Substitutions in an antibody Fv against a bacterial universal stress protein

The antibody covered a patch of the universal stress protein made of a protruding loop, the helix that follows it and the neighbouring strands. The surface mixed charged side chains with hydrophobic ones and exposed backbone.

The target sequence was: MVCYQDTDVAKATLKLSQKYAKEWHVAIDVVSTFKREEPLAIPEVKRMEDEFHVQIKEQFINSDIPYHAHLLVDIYSSGEQLVKFSEGKDYEFIFIGISKRSKVGKLLFGSTAQYIILNAPFPVITVNGLGR

The starting Fv was: VH: QVQLQQSGAELVKPGASVKISCKASGVDFASYDMNWVKQRPGKGLEWIGQINPYNGKTNYNGKFKGKATLTADKSSSTAYMQLSSLSSEDSAVYFCARHYYIFSSGYEFYWGQGTSVTVSS VL: DIQMTQTTSSLSASLGDRVTISCRASQDVEGFVNWYQQKPDGTVKLLIYYADKLYSGVPSRFSGSGSGTDYSLTISNLEQEDIATYFCQQLLSLPYTFGGGTKLEIK

Computed backbone of the complex, before any changes:
């Protein structure tokens, strides 16, 4: 499972996960989230989902790795949605991108990454912006 | 685990009003629209309207404007439908229904058990 | 308002048959059509969403198709438990109207 936000870190995370998926002969679930405060109309959610699917298809143009793209649209935080989605699944790994952030000389992970690391039911692999 | 529990059957006189409740459990009440559906005996389904429990906004089928009034109480996780100026054509089973789009992977749909309203003189 | 029309109100078929139920919208509904099954006891289940997507737990003998204004539900290999009334509903725009229903009976 790859936790995807539309950033360079997320693209690097997805690229790295494809290397592992090829070696392990597994598929990739690419999952992104949208936090909503109120109900959305079904056509609006479908349009958001279609846009995400197109975006992810572009990342797999020259790949033979099986994948599925999922956009989660719910009132919960991104971390909560991602952990809940992963429950009852059969993943080898959860991949998440992190950005180094320092406000007072400390490295800070985003709240989504922290939540997933602490609560996910599978091994978590973190990827920085360099794909290492 | 999502459950919609409706209030019991109602026997009412013509010209009266009735208020039906629909209590939601197992999912966040404010997160999804509550829909209401009418079914007369041996007839099809009619969409009455919906309420957004987050902000109280309603949308009605034009056939039911002035007949049905939808409200929601977030503190009790309960939606209500009031039917006014009852006539024999209002005798039906009324359902609350809730559905939410689970992205590309699914779609959830839940019905209440129905509330029978009988209008008799 | 968008009108949903099921021209066939009642349909009889034999076990094992393939049955197709039609639904027509008064305007393009862009595939935002659900199909429901209502059993004789009054219980309603979702079968198909977004015109052709099979709802979780629904047998694969059910399928949906169509686009624009014309939609259909197909039941292959008809079984006794498929005795029910079938409804389409559009979800493109308010009000979210239903079709009149098609009652399916086994000969």

All structures and binding outcomes here came from a model, and none was measured. Numbering runs sequentially along each chain, without a standard antibody scheme. Residues marked heavy or light belong to the antibody, and all others to the target. Each mutant was compared with the parent, the best design up to that point.

The first mutant changed light Tyr50 to Ile in CDR-L2, where the ring had rested against Lys46 of the target helix. Predicted binding was essentially unaffected, and the parent was kept. Ile only grazed Ile42 and Lys46, suggesting that the ring's contact contributed little.

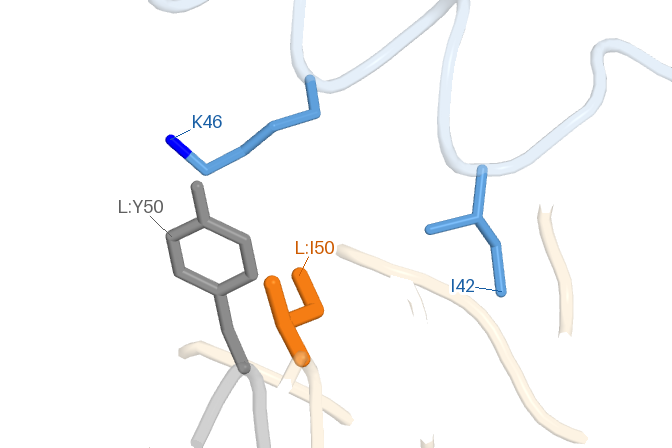
Light Tyr50 to Ile near target Ile42 and Lys46, with the old side chain gray, the new one orange and target residues blue. Dashes in these pictures mark polar contacts in a single prediction; the text goes by what most predictions agree on, which may be fewer bonds.

Heavy Ser31 to Ile was paired with light Leu91 to Trp. The serine had touched Ile75 and hydrogen-bonded to Arg36 through its backbone, while the leucine lay against Ile42. With both substitutions, predicted affinity fell sharply. The model could not place the antibody reliably, and either larger side chain may have crowded the interface.

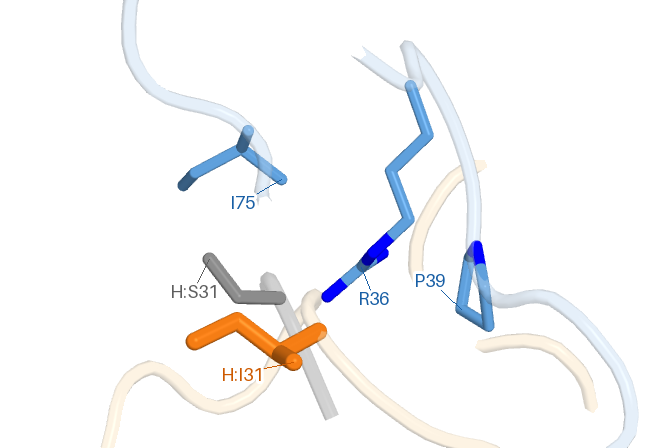
Heavy Ser31 to Ile, with target Arg36, Pro39 and Ile75.

Heavy Asp33 to Thr came with heavy Ser105 to Val. The aspartate had rested on Pro39, and the serine, in CDR-H3, had brushed His70. The pair was expected to strengthen the complex, and this mutant became the parent. Threonine kept the Pro39 contact, while valine reached Phe85. That hydrophobic pairing was a plausible source of the gain, although neither substitution was tested alone.

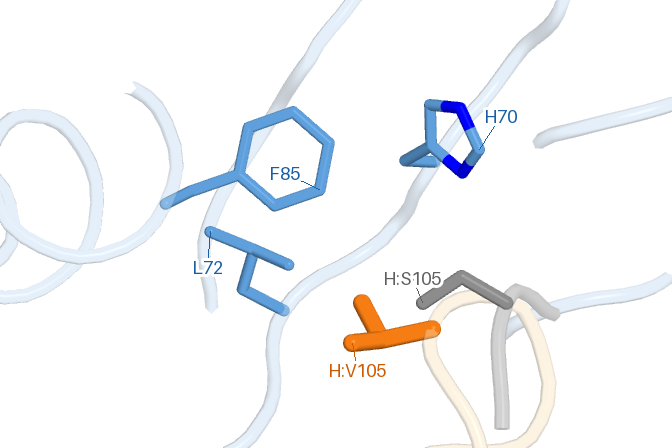
Heavy Ser105 to Val, with target His70, Leu72 and Phe85.

Light Leu92 to Pro replaced a CDR-L3 side chain that lay against Pro43. Modelled binding deteriorated greatly relative to the parent, and no dependable complex emerged. Proline restricts the backbone and removes its amide hydrogen, so it may have distorted the loop.

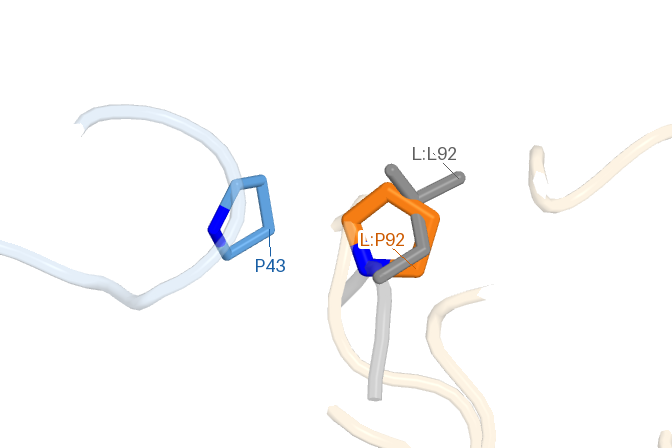
Light Leu92 to Pro, with target Pro43.

Heavy Ser104 to His altered a residue that touched His70 and made backbone hydrogen bonds to Glu49 and His70. The substitution made the antibody a looser predicted partner. Histidine reached Phe85 but lost those bonds, probably because its ring could not fit where serine had sat.

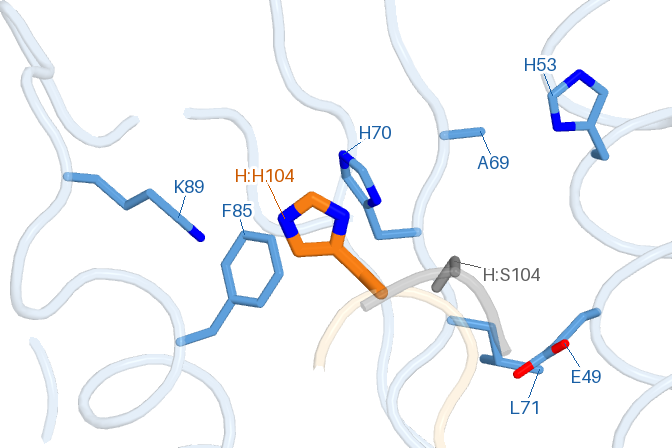
Heavy Ser104 to His, with target residues including Glu49, His70 and Phe85.

Heavy Tyr101 to Ala was examined next, removing a ring that leaned on Ile42 and Val45. Predicted binding was enhanced, and the mutant became the parent. Alanine made only glancing contact with Val45, so the contacts did not explain the gain. Perhaps the smaller residue let CDR-H3 settle more comfortably.

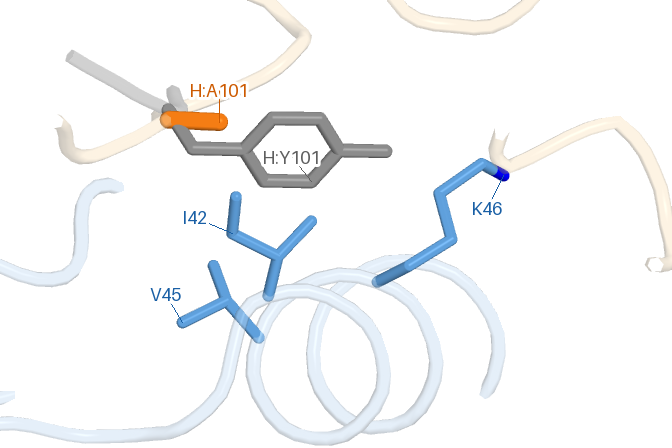
Heavy Tyr101 to Ala, with target Ile42, Val45 and Lys46.

Light Tyr96 to Trp enlarged a residue that had only skimmed Ala41. With tryptophan there, predicted affinity fell. Both the new ring and heavy His99 met Ile42, so added contact did not guarantee improvement. The bulkier ring may have strained the junction between the antibody chains.

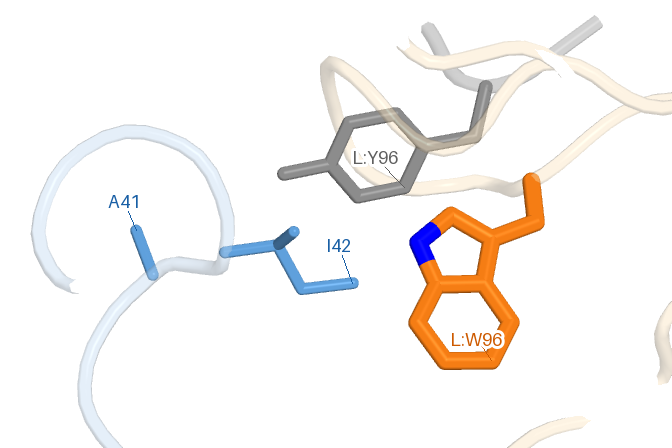
Light Tyr96 to Trp, with target Ala41 and Ile42.

Heavy Ser104 to Gly removed the side chain resting against His70. This was expected to weaken the complex. Glycine made backbone hydrogen bonds to Glu49 and His70, but heavy Ile102 lost contact with Leu72. Together with the histidine result, this suggested that the position needed a small side chain, with glycine perhaps too flexible.

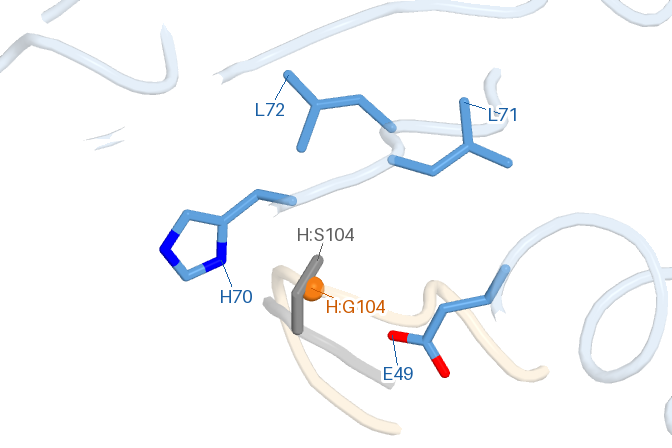
Heavy Ser104 to Gly, with target Glu49, His70, Leu71 and Leu72.

One mutant combined heavy Tyr100 to Arg, light Phe32 to Trp and light Tyr96 to Arg. Heavy Tyr100 had touched Arg36 and Val45 and hydrogen-bonded to Arg36 and the Val73 backbone. Light Phe32 had covered Ile42, Pro43 and Lys46, and light Tyr96 had grazed Ala41. Computed binding was far poorer than the parent's, with no trustworthy placement. Repulsion from Arg36 or crowding at the helix could have contributed, but the substitutions could not be separated.

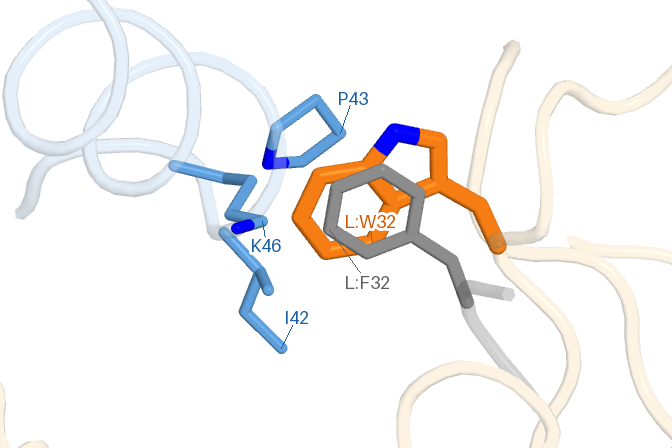
Light Phe32 to Trp, with target Ile42, Pro43 and Lys46.

Heavy Ala101 to Asp, heavy Phe103 to Gln and light Leu91 to Val were made together. The alanine had brushed Val45, and the leucine Ile42 and Pro43. The phenylalanine had lain along Ile42, Val45, Lys46 and Glu49, its backbone hydrogen-bonded to Glu49. The result was a much looser predicted partner whose position was uncertain. Polar groups probably suited this largely hydrophobic stretch of helix poorly.

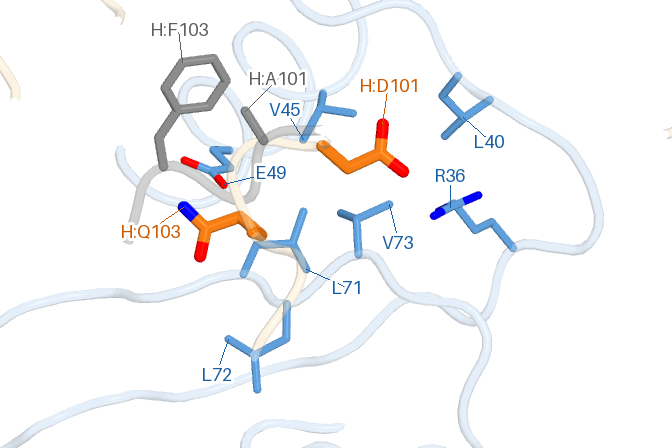
Heavy Phe103 to Gln and Ala101 to Asp, laid onto the parent's pose, with target residues including Val45, Glu49 and Leu71.

Heavy Tyr100 to His, heavy Phe103 to Asp and light Tyr96 to Leu were then examined. The old residues had engaged, respectively, Arg36, Val45 and Val73, the helix face, and the edge of Ala41. Predicted binding was greatly diminished, and the model found no convincing arrangement. Among several possible causes, aspartate would have replaced a hydrophobic ring with a negative charge near Glu49.

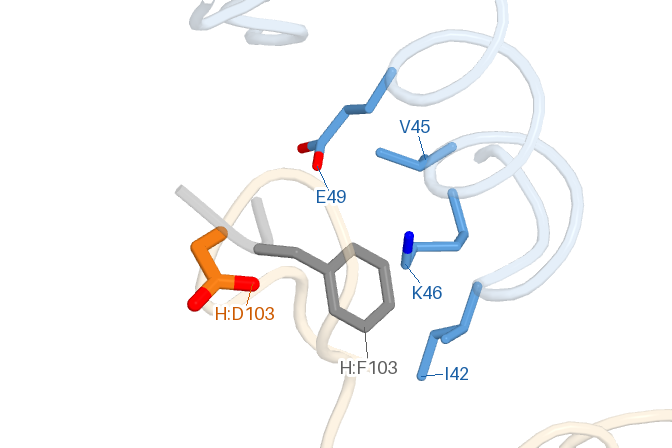
Heavy Phe103 to Asp, laid onto the parent's pose, with target Ile42, Val45, Lys46 and Glu49.

Heavy Ser31 to Pro accompanied heavy Asn55 to Ser and light Leu92 to Arg. The serine had hydrogen-bonded to Arg36 and the Glu37 backbone, the asparagine had skimmed Glu38, and the leucine had rested on Pro43. Carrying these substitutions lowered predicted affinity. Proline kept the backbone bond to Arg36 and touched Ile75, but lost the Glu37 bond. The new serine made no lasting contact, and arginine only brushed Pro43. These small losses may have added up.

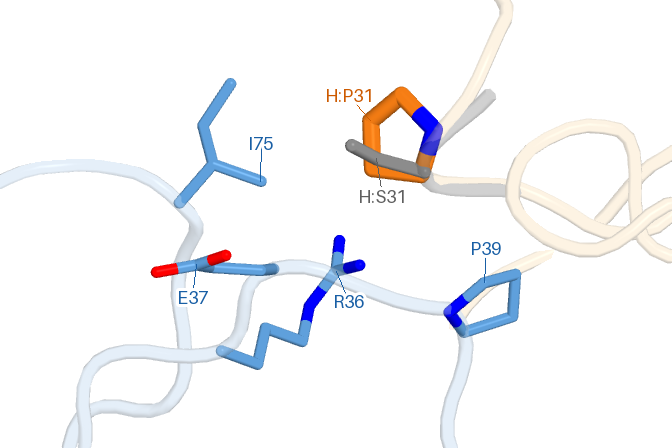
Heavy Ser31 to Pro, with target Arg36, Glu37, Pro39 and Ile75.

Heavy Ser31 to Arg and heavy Phe103 to Arg replaced the residues that met Arg36 and Glu37 and the helix face, respectively. They were expected to weaken the complex severely. No reliable binding geometry appeared. The arginines may have been repelled by Arg36 and Lys46. Every mutant lacking heavy Phe103 had fared very badly, though always with other substitutions present.

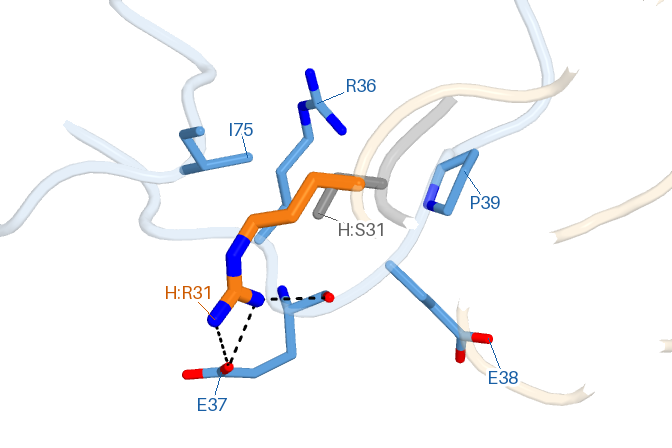
Heavy Ser31 to Arg, with target residues including Arg36, Glu37 and Ile75.

Heavy Thr33 to Asp, a reversion, joined heavy Asn52 to Leu and heavy Ile102 to Asn. The threonine and asparagine had both touched Pro39, the latter also hydrogen-bonding to Glu38, while the isoleucine lay along Leu72, Val73 and Asp74. Modelled binding improved over the parent, which this mutant replaced. Aspartate now formed a salt bridge with Arg36 and a hydrogen bond to the Leu40 backbone. Leucine contacted Glu38, Pro39 and Ile75, and the new asparagine bonded to the Leu71 backbone. Heavy Asp28 also gained a hydrogen bond to Tyr76. Since heavy Asp33 had lacked its salt bridge in the starting design, the substitutions probably worked together to reseat the antibody.

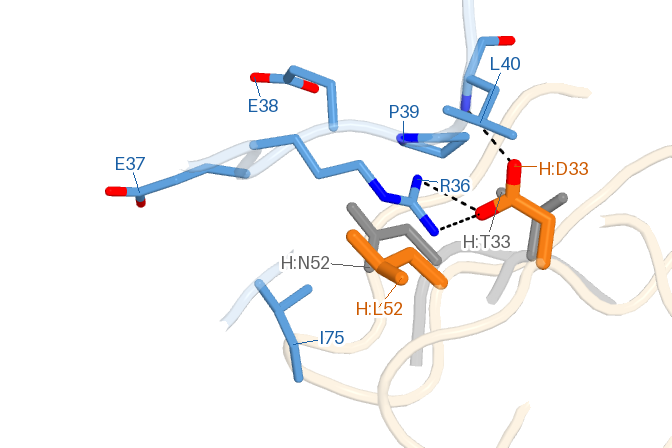
Heavy Asn52 to Leu and Thr33 to Asp, with the earlier binder laid onto the mutant's pose and target residues including Arg36, Pro39, Leu40 and Ile75.

Heavy Tyr100 to Gln, heavy Ser104 to Gly and light Tyr50 to Asn followed. By now heavy Tyr100 only grazed Leu40, the serine hydrogen-bonded to Glu49 and His70, and light Tyr50 rested on Lys46. The combination gave a looser predicted partner. Glutamine and asparagine made only faint contacts, and although glycine bonded through its backbone, heavy Val105 lost contact with His70. The decline agreed with the earlier glycine result without isolating it.

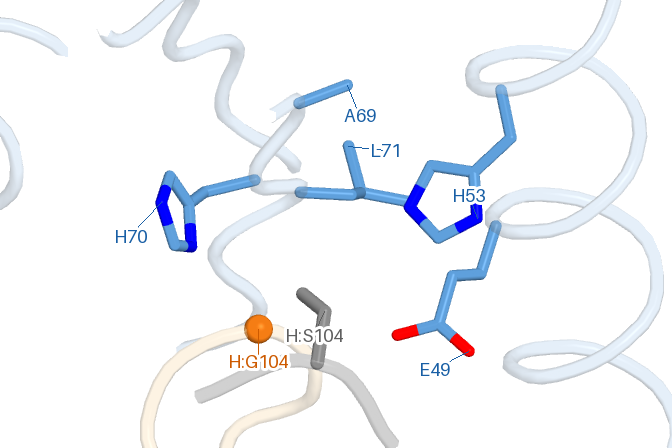
Heavy Ser104 to Gly, with target residues including Glu49, His53 and His70.

Heavy Asp33 to Phe, heavy Leu52 to Ala and heavy Lys57 to Gly were examined together. The aspartate and lysine had formed salt bridges with Arg36 and Glu38, respectively, and the leucine had spanned Glu38, Pro39 and Ile75. Predicted binding was greatly diminished. Phenylalanine still touched Pro39 and Leu40, alanine reached only Pro39, and glycine made no persistent contact. Losing both salt bridges and the leucine's reach probably weakened the hold on the target loop.

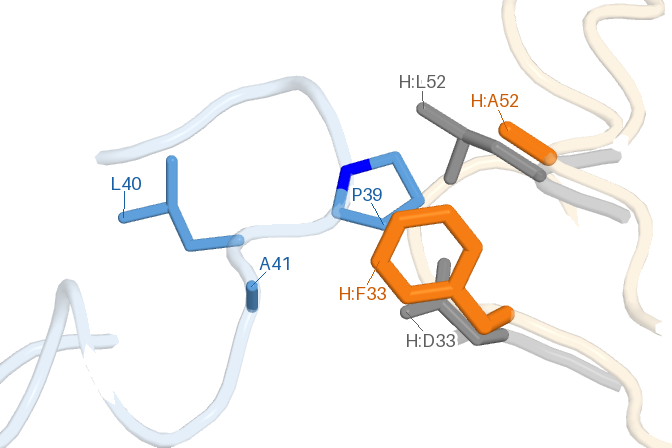
Heavy Asp33 to Phe and Leu52 to Ala, with the earlier binder laid onto the mutant's pose and target Pro39, Leu40 and Ala41.

The best design overall carried heavy Asn52 to Leu, Tyr101 to Ala, Ile102 to Asn and Ser105 to Val, with the light chain unchanged. It was predicted to bind far better than the start, with moderate confidence in the modelled interface.

Its sequence was: VH: QVQLQQSGAELVKPGASVKISCKASGVDFASYDMNWVKQRPGKGLEWIGQILPYNGKTNYNGKFKGKATLTADKSSSTAYMQLSSLSSEDSAVYFCARHYANFSVGYEFYWGQGTSVTVSS VL: DIQMTQTTSSLSASLGDRVTISCRASQDVEGFVNWYQQKPDGTVKLLIYYADKLYSGVPSRFSGSGSGTDYSLTISNLEQEDIATYFCQQLLSLPYTFGGGTKLEIK

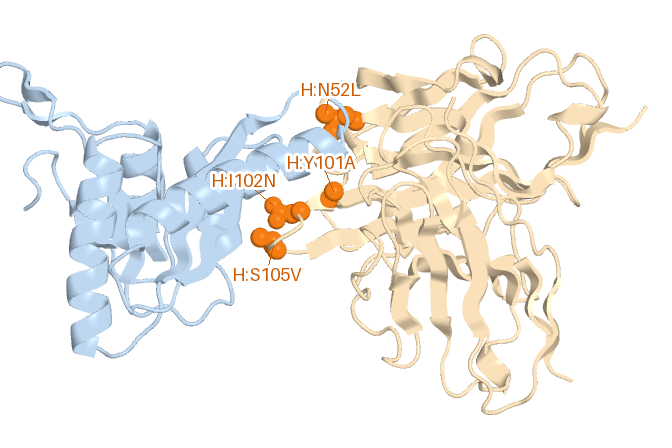
The final complex, with the target pale blue, the binder pale orange and side chains that differ from the start as orange spheres.

Around the target loop, the predictions favored complementary charges beside a hydrophobic contact: heavy Asp33 for Arg36, heavy Lys57 for Glu38, and heavy Leu52 over Pro39 and Ile75. On the helix they favored aromatic rings at heavy Phe103 and light Phe32, supported by light Leu91 and Leu92. Near the strand and Phe85, they favored polar heavy Asn102 for the Leu71 backbone, small heavy Ser104 for Glu49 and His70, and hydrophobic heavy Val105. Much of this evidence came from combined substitutions. Single substitutions favored alanine over tyrosine at heavy 101 and argued against histidine or glycine at heavy 104, proline at light 92 and tryptophan at light 96. Less directly, the predictions argued against replacing heavy Ser31 with bulkier residues or heavy Phe103 with polar or charged ones.